Student: Here is a puzzle in chemistry. This site pairs a strand surface, where greasy side chains sit among amides, with a polar loop that carries a lysine. How can one small binder suit both? The target is a T9SS type A sorting domain-containing protein, and the binder is a nanobody.
Target sequence: MRHLLVLFAIFTLSTGAWADPTALPFPVSVGGQQAAMTEQSTNIAYIANPVSSGAAMAVKDVKGQIIVNIFPGDDKGNAKPGAQPFILLFDAGSTKNLSDNMQGKSLPAGWYLANVVGGGNTSRIAFQVK
Starting nanobody: QVQLQESGGGLVQAGGSLRLSCAASGRTSELVLYGWYRQAPGKERELVATISNTGRPNYADSVRGRFTIARDNAKNTVYLQMNSLNPEDTAVYYCNALRVHRATYDVTQYWGQGTQVTVSS

Modelled complex:
């Protein structure tokens, strides 16, 4: 019993977080929906349902400043050629509405690719604005 | 690469004004946001003001109405006009720029060396 507890405790203490190579480096949500990988995508996670143009973005399991670049694109994760990004800046632990981008521009209905940068990592997501 | 060079810091009496400049050189065509941050001794660096590639400014609440950010595109230079300075504005002020790479969509931040602003009572 003691040896099993010691082995379990040592095993628990010595195992750090094990990253799933198919998961985002950190979770991202938009409009209360968590982005998730699909069977058709291995490097971009999707928000399942369209969101409002004022939807809030949040992150989990990351600290410090979050920088987001959001590109108009298609439903396959391709950015529109020549498009300028919309930028969000916020601290992890808070949220930022898509409508509060640094460009001050409302996001028209359509598909978007976002690169969410924080903690030395990037989570890439796609979502549709309704 | 992008290089940022600040100037215009110094010692000023409370109630006074300073104008900071940040000259950008190198590959400036992909810059999407310029900013000023400041760091006081023993504190974390904080955002002061930004100006986007569309010309829209944004300000921290602590400086709104006293500071103005402006951009001269012909000179690739960003200015921070600081009015009604008080001792709490004493800090090293850093210029920052965000580049979004067209091919990869990666973000790179560029930082200047910082310029000291000291506001005496």
């Amino acid at each position: 019993m003691r040896h099993l507890l010691v082995l379990f405790a040592i095993f628990t203490l010595s195992t750090g977080a094990w990253a799933d190579p198919t998961a985002l480096p950190f979770p991202v949500s938009v409009g209360g929906q968590q982005a998730a990988m699909t069977e058709q995508s291995t490097n971009i996670a999707y928000i399942a349902n369209p969101v409002s143009s004022g939807a809030a973005m949040a992150v989990k399991d990351v600290k410090g400043q979050i920088i987001v670049n959001i590109f108009p694109g298609d439903d396959k994760g391709n950015a529109k050629p020549g498009a300028q990004p919309f930028i969000l800046l916020f601290d992890a632990g808070s949220t930022k509405n898509l409508s509060d981008n640094m460009q001050g521009k409302s996001l028209p209905a359509g598909w978007y690719l976002a690169n969410v940068v924080g903690g030395g990592n990037t989570s890439r997501i796609a979502f549709q604005v309704k | 690469q992008v290089q940022l060079q600040e100037s215009g810091g110094g010692l000023v009496q409370a109630g006074g004004s300073l104008r900071l400049s940040c000259a950008a050189s190198g590959r400036t065509s992909e810059l999407v946001l310029y900013g000023w941050y400041r760091q006081a001794p023993g504190k974390e660096r904080e955002l002061v003001a930004t100006i986007s590639n569309t010309g829209r400014p944004n300000y921290a609440d602590s400086v709104r109405g006293r500071f103005t950010i402006a951009r001269d595109n012909a000179k690739n230079t960003v200015y921070l006009q600081m009015n009604s300075l008080n001792p709490e504005d004493t800090a090293v002020y850093y210029c920052n720029a965000l580049r979004v790479h067209r091919a990869t969509y990666d973000v790179t931040q560029y930082w200047g060396q910082g310029t000291q602003v000291t506001v005496s009572s």

Tutor: One caution first: every structure and outcome we discuss is computed, not measured, so experiments might disagree. Residues are numbered sequentially along each chain. In the starting model, the binder's CDR1 and CDR3 cover the target's strands, while CDR2 lies along the target's loop at M102, Q103 and G104. That design is our first incumbent.

Student: The first design carries T50D, S52T, L98I and Y105I. In CDR2, T50 grazes the target's L89 and M102, and S52 packs against Q103. In CDR3, L98 covers I67, while Y105 lies on F71 and A79 and its backbone hydrogen-bonds to N69 and N115. What happens?

Tutor: Predicted affinity falls sharply, and the incumbent stays. The model finds no reliable placement for the variant, so there are no new contacts to read. Losing the tyrosine's aromatic ring may hurt, but four mutations arrive together and none can be blamed alone.

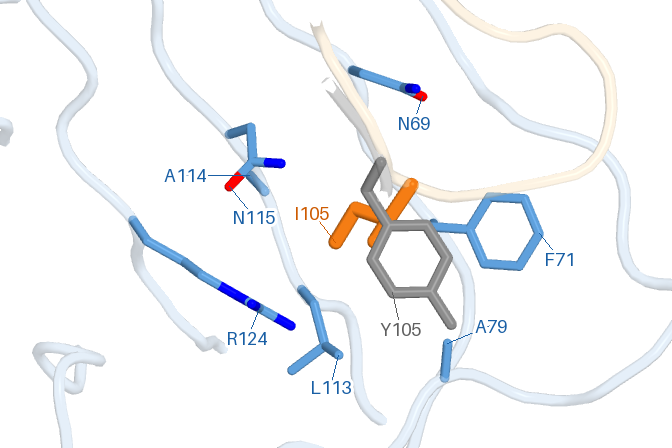
Close-up of Y105I, old side chain gray and new one orange, with the target's F71, A79 and N115 among the residues in blue. Only one of the repeated predictions is pictured each time, with dashes for its possible hydrogen bonds; a bond that most other predictions lack is treated as absent in the text.

Student: Next, L33K and V107T. The binder's L33, in CDR1, nestles against the target's L89 and M102; V107, in CDR3, touches N69 and V117. Can these spots take polar groups?

Tutor: The pair underperforms badly in silico, again without a dependable pose, and is dropped. A lysine charge facing leucine and methionine is a likely problem, though V107T could contribute too.

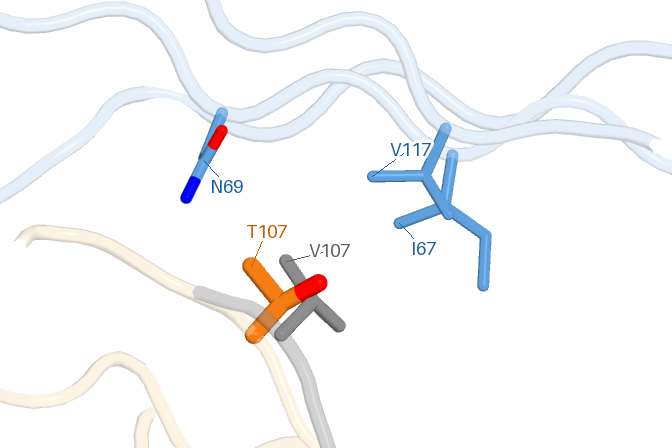
Close-up of V107T, laid onto the earlier design's pose, with the target's I67, N69 and V117.

Student: Now a single mutation, Y105K, at the CDR3 tyrosine over F71 and A79. Lysine is long too. Is length enough?

Tutor: Apparently not: this one change is expected to reduce affinity greatly, and the binding mode is lost. Lysine has reach but no aromatic ring, and its charge probably sits poorly beside F71. With nothing else altered, the loss belongs to this mutation. The incumbent is unchanged.

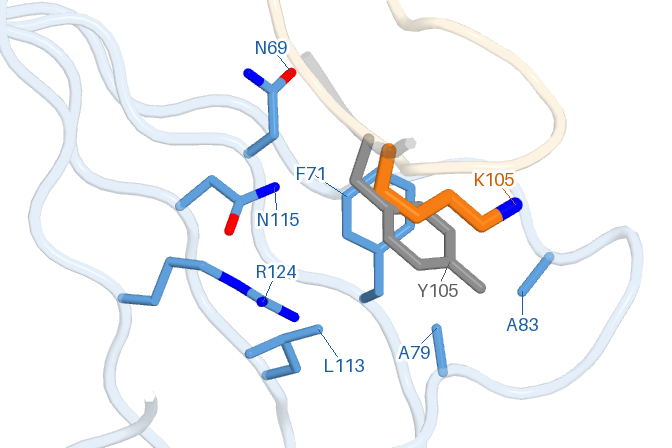
Close-up of Y105K, with the target's F71, A79, L113 and N115 among the residues drawn.

Student: What about L33M, T54I, L98I and Y105T together? L33 meets L89 and M102, L98 meets I67, and Y105 covers F71 and A79. In CDR2, T54 packs on Q103 and its side chain hydrogen-bonds to that residue's backbone.

Tutor: The modelled interface deteriorates severely, to the point that no pose can be trusted, so nothing is kept. Threonine is much smaller than tyrosine and would leave F71 less covered, which may matter most, but the other three changes are not separated from it.

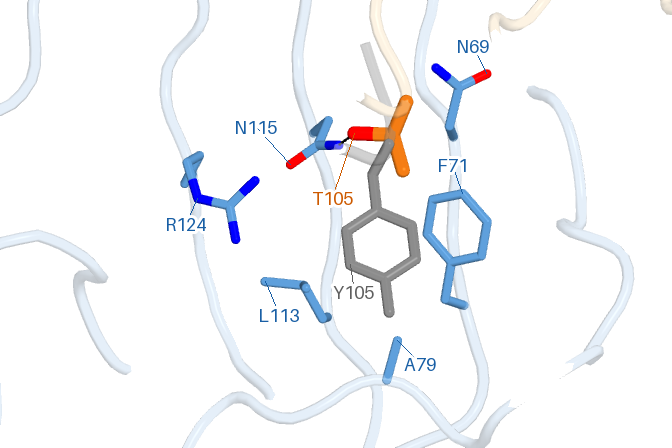
Close-up of Y105T, with the target's N69, F71, A79 and N115 among the residues drawn.

Student: L33I and N58M look gentler. L33 touches L89 and M102, and N58, in CDR2, packs on M102. Does similar greasiness suffice?

Tutor: This design underperforms in silico, clearly though less drastically, and the incumbent survives. I33 keeps M102 but gives up L89, M58 still meets M102, and V107 loses V117. Isoleucine's branched shape may fit less well than leucine's, but the pair cannot be untangled.

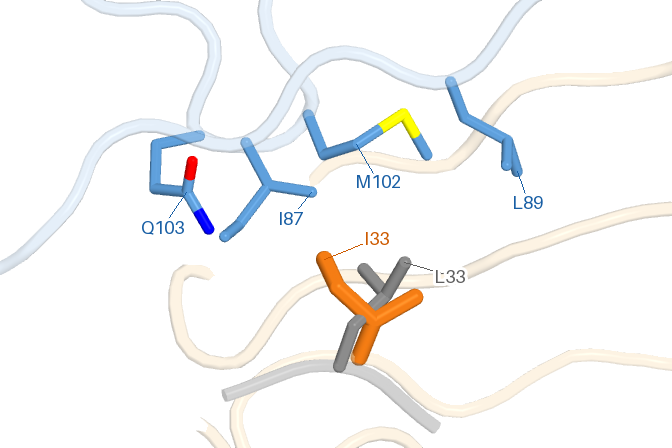
Close-up of L33I, with the target's I87, L89, M102 and Q103.

Student: Then S52G with Y105K. S52 packs on the loop's Q103, and Y105 on F71 and A79.

Tutor: Predicted affinity drops steeply once more, with no settled pose, and both mutations are discarded. Y105K did the same by itself, so this result says little about glycine at position 52.

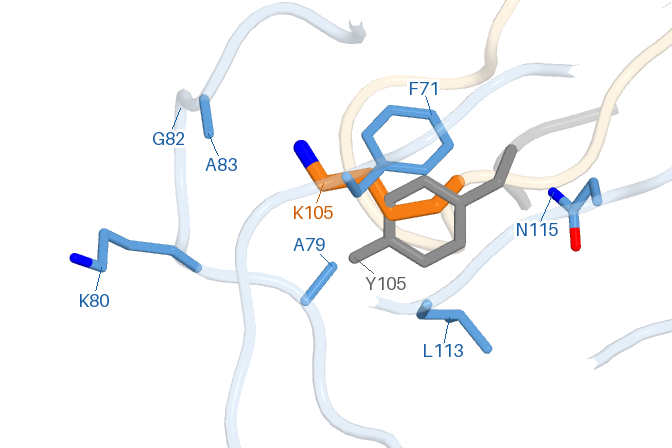
Close-up of Y105K in the design with S52G, with the target's F71, A79, L113 and N115 among the residues drawn.

Student: S52A comes with R102W. S52 rests on Q103, whereas R102, in CDR3, has no lasting contact with the target. Is there anything to gain?

Tutor: Yes, the pair outperforms the incumbent in silico and replaces it, so A52 and W102 carry forward. Oddly, A52 only grazes M102 and Q103, and W102 still has no steady partner. The binder's Y37 adds packing on Q65, while V107 loses V117. These contacts don't explain the gain, nor do they show which mutation supplies it.

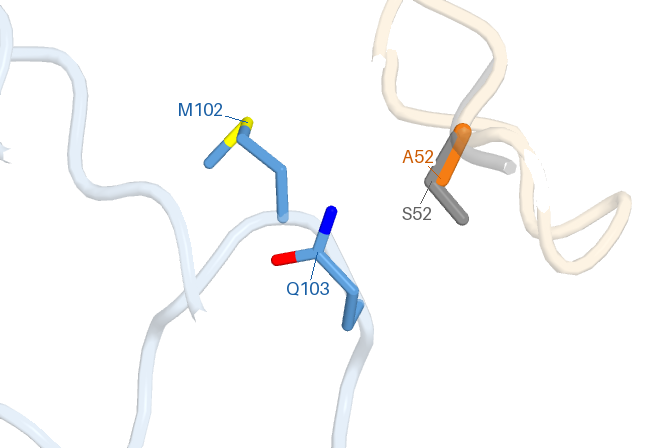
Close-up of S52A, with the target's M102 and Q103.

Student: On that background, R56Y. This CDR2 arginine lies against Q103 and G104. Would a ring do as well as a charged chain?

Tutor: Better: the mutation is expected to enhance affinity, and Y56 joins the incumbent. It holds the same two loop residues, though Y37 loses its packing on Q65. A flat aromatic ring may suit the glycine-containing loop better than a flexible, charged chain.

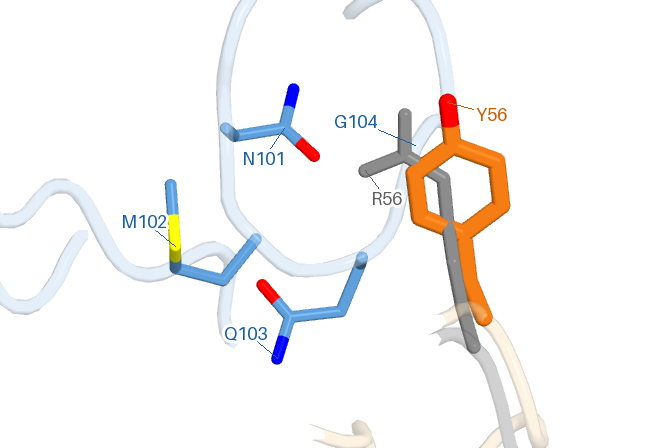
Close-up of R56Y, with the target's N101, M102, Q103 and G104.

Student: V32F and Y56L swap the aromatic group's position. V32, in CDR1, packs on P85 and I87; Y56 packs on Q103 and G104.

Tutor: The modelled interface deteriorates markedly, so both are rejected. F32 still reaches P85 and I87, but L56 has no steady contact. Elsewhere, L33 leaves L89, Y37 loses its hydrogen bond to Q65, and the binder's E44 comes near the target's D91, a like charge. Losing the ring at 56 is a plausible cause, but V32F is not cleared.

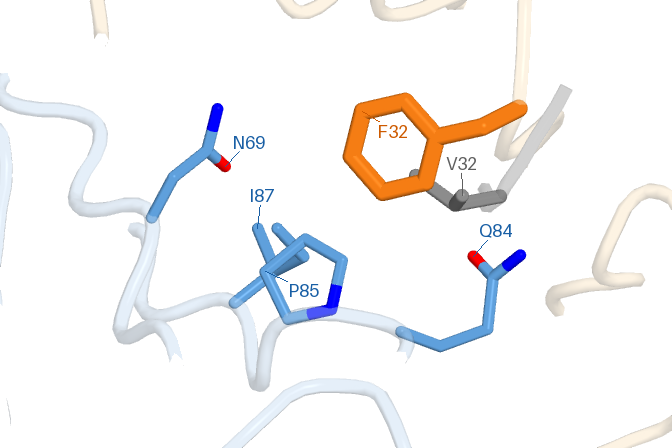
Close-up of V32F, with the target's N69, Q84, P85 and I87.

Student: How about L33I, A52I, L98V and Q109E? L33 contacts L89 and M102, A52 contacts Q103, and both L98 and Q109, in CDR3, contact I67.

Tutor: Predicted affinity collapses, no credible pose remains, and the incumbent stands. An acid at 109 would place a charge beside greasy I67, one possible fault among four changes that can't be told apart.

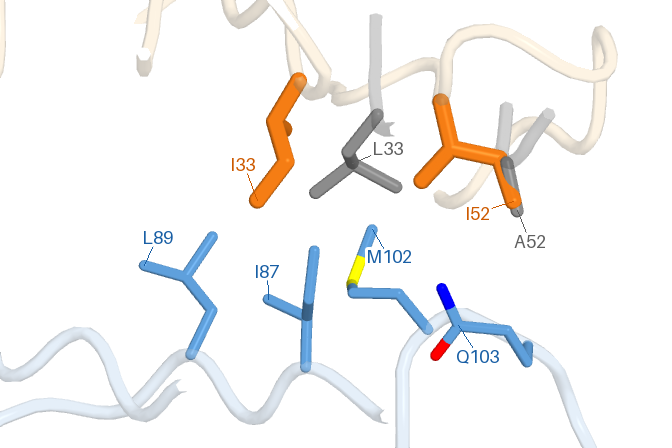
Close-up of L33I and A52I, with the target's I87, L89, M102 and Q103.

Student: D106H removes an acid. In the incumbent, this CDR3 aspartate forms a salt bridge with the target's R124. Surely that matters?

Tutor: Surprisingly, predicted affinity hardly moves, and the incumbent is retained. H106 finds no steady contact. Y105 now packs on N115, in place of its backbone hydrogen bond there. The salt bridge may add little overall.

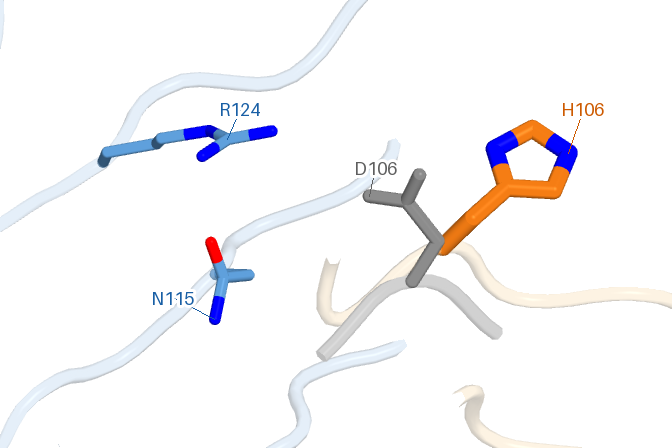
Close-up of D106H, with the target's N115 and R124.

Student: Next are V32F, L33I, D106Y and V107A. V32 covers P85 and I87, L33 covers L89 and M102, D106 pairs with R124, and V107 just brushes N69.

Tutor: This combination is expected to reduce affinity heavily. The pose dissolves, and none of the four is adopted. Reshaping the greasy CDR1 contact at two neighboring positions may be too much, but the set doesn't isolate that.

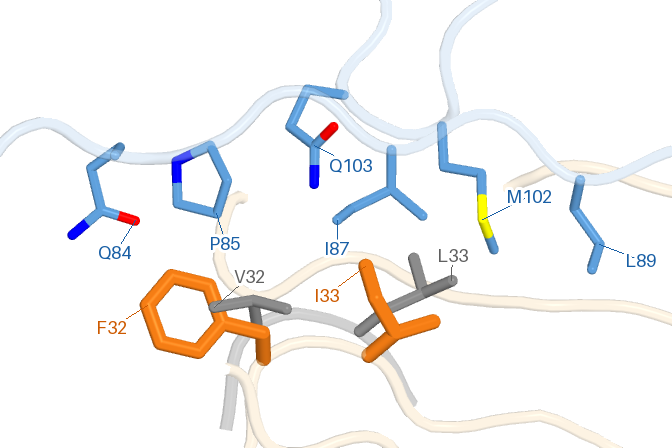
Close-up of L33I and V32F, with the target's P85, I87, L89 and M102 among the residues drawn.

Student: So try D106Y alone, again giving up the salt bridge to R124?

Tutor: It performs on a par with the incumbent in silico, which keeps its place. Y106 has no steady contact, while Y105 gains packing on N115 and R124. As with histidine, losing the salt bridge seems affordable. D106Y is therefore unlikely to explain the previous collapse by itself.

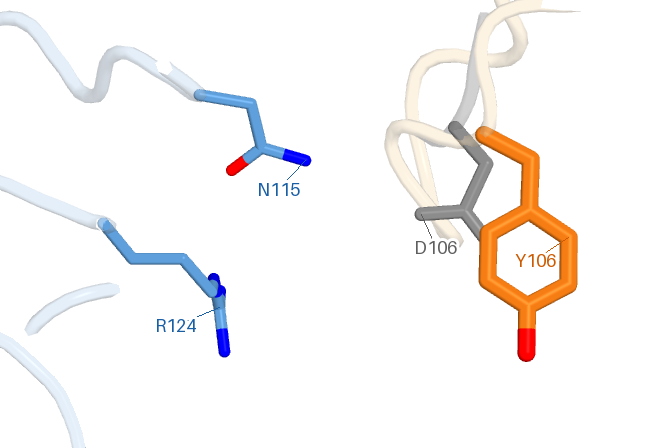
Close-up of D106Y, with the target's N115 and R124.

Student: And Y56L with D106R? Y56 lies on Q103 and G104, and D106 pairs with R124.

Tutor: The design underperforms by a wide margin and is set aside. L56 keeps Q103 but loses G104, T54 gains packing on Q103, and R106 makes no steady contact. Arginine would bring a positive charge toward R124, which could repel it, though Y56L may share the blame.

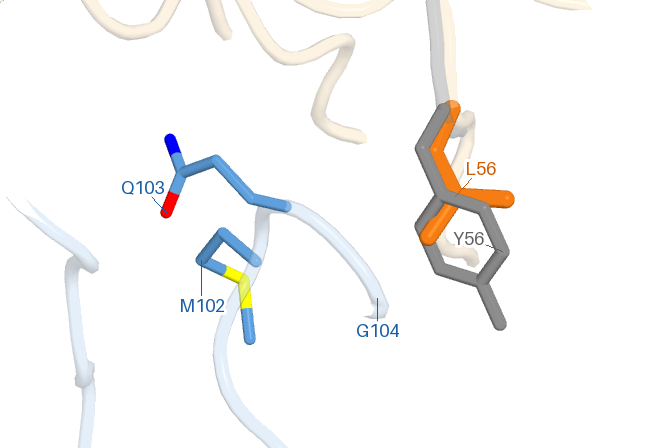
Close-up of Y56L, with the target's M102, Q103 and G104.

Student: Now E30D, T54D, Y56H and W102V. E30, in CDR1, and W102 lack steady contacts, T54 skims Q103, and Y56 packs on Q103 and G104.

Tutor: Predicted affinity rises, and all four mutations enter the incumbent. D54 forms a salt bridge with the target's K105, and H56 keeps Q103 and G104; D30 and V102 still touch nothing steadily. There are losses too: L33 leaves L89, N53 its hydrogen bond to Q84, and Y105 its backbone bond to N115, though it now packs there. An acid opposite a lysine is the likeliest benefit, but it isn't tested alone.

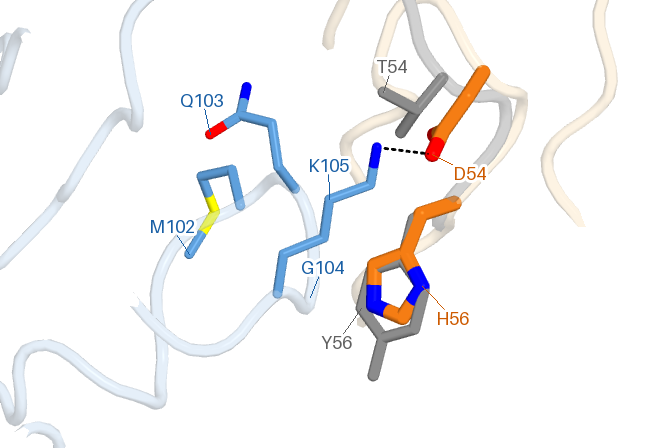
Close-up of Y56H and T54D, with the target's M102, Q103, G104 and K105.

Student: Where does that leave us?

Tutor: That last incumbent is the best design overall, predicted to bind far more strongly than the start. It differs by E30D, S52A, T54D, R56H and R102V.
Final nanobody: QVQLQESGGGLVQAGGSLRLSCAASGRTSDLVLYGWYRQAPGKERELVATIANDGHPNYADSVRGRFTIARDNAKNTVYLQMNSLNPEDTAVYYCNALRVHVATYDVTQYWGQGTQVTVSS

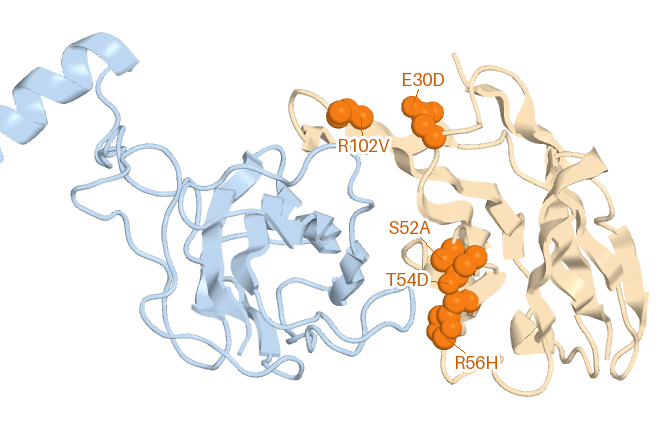
The whole final complex, target pale blue and binder pale orange, with the side chains that differ from the start as orange spheres.

Student: What, then, does this target want from a binder?

Tutor: The predictions favor a greasy, aromatic-anchored CDR3 and CDR1 on the strands, and a CDR2 matched to the loop. The clearest demand is tyrosine at 105, over F71 and A79: lysine fails there alone, and isoleucine and threonine appear only in failing groups. Around it, keep V32 on P85 and I87, L33 on M102, and L98, V107 and Q109 near I67. Every substitution tried at those five sits in a losing combination, so the advice is cautious.

Along the loop, position 56 favors an aromatic ring against Q103 and G104. Tyrosine helps by itself and histidine arrives within a gain, while leucine appears only in losses. Alanine at 52 and aspartate at 54, facing K105, also come with gains, though neither is isolated. N58 is worth keeping for its contacts with M102. Position 106 is forgiving: histidine and tyrosine change little, but arginine, facing R124, is best avoided. Above all, avoid putting a lysine against the greasy strands.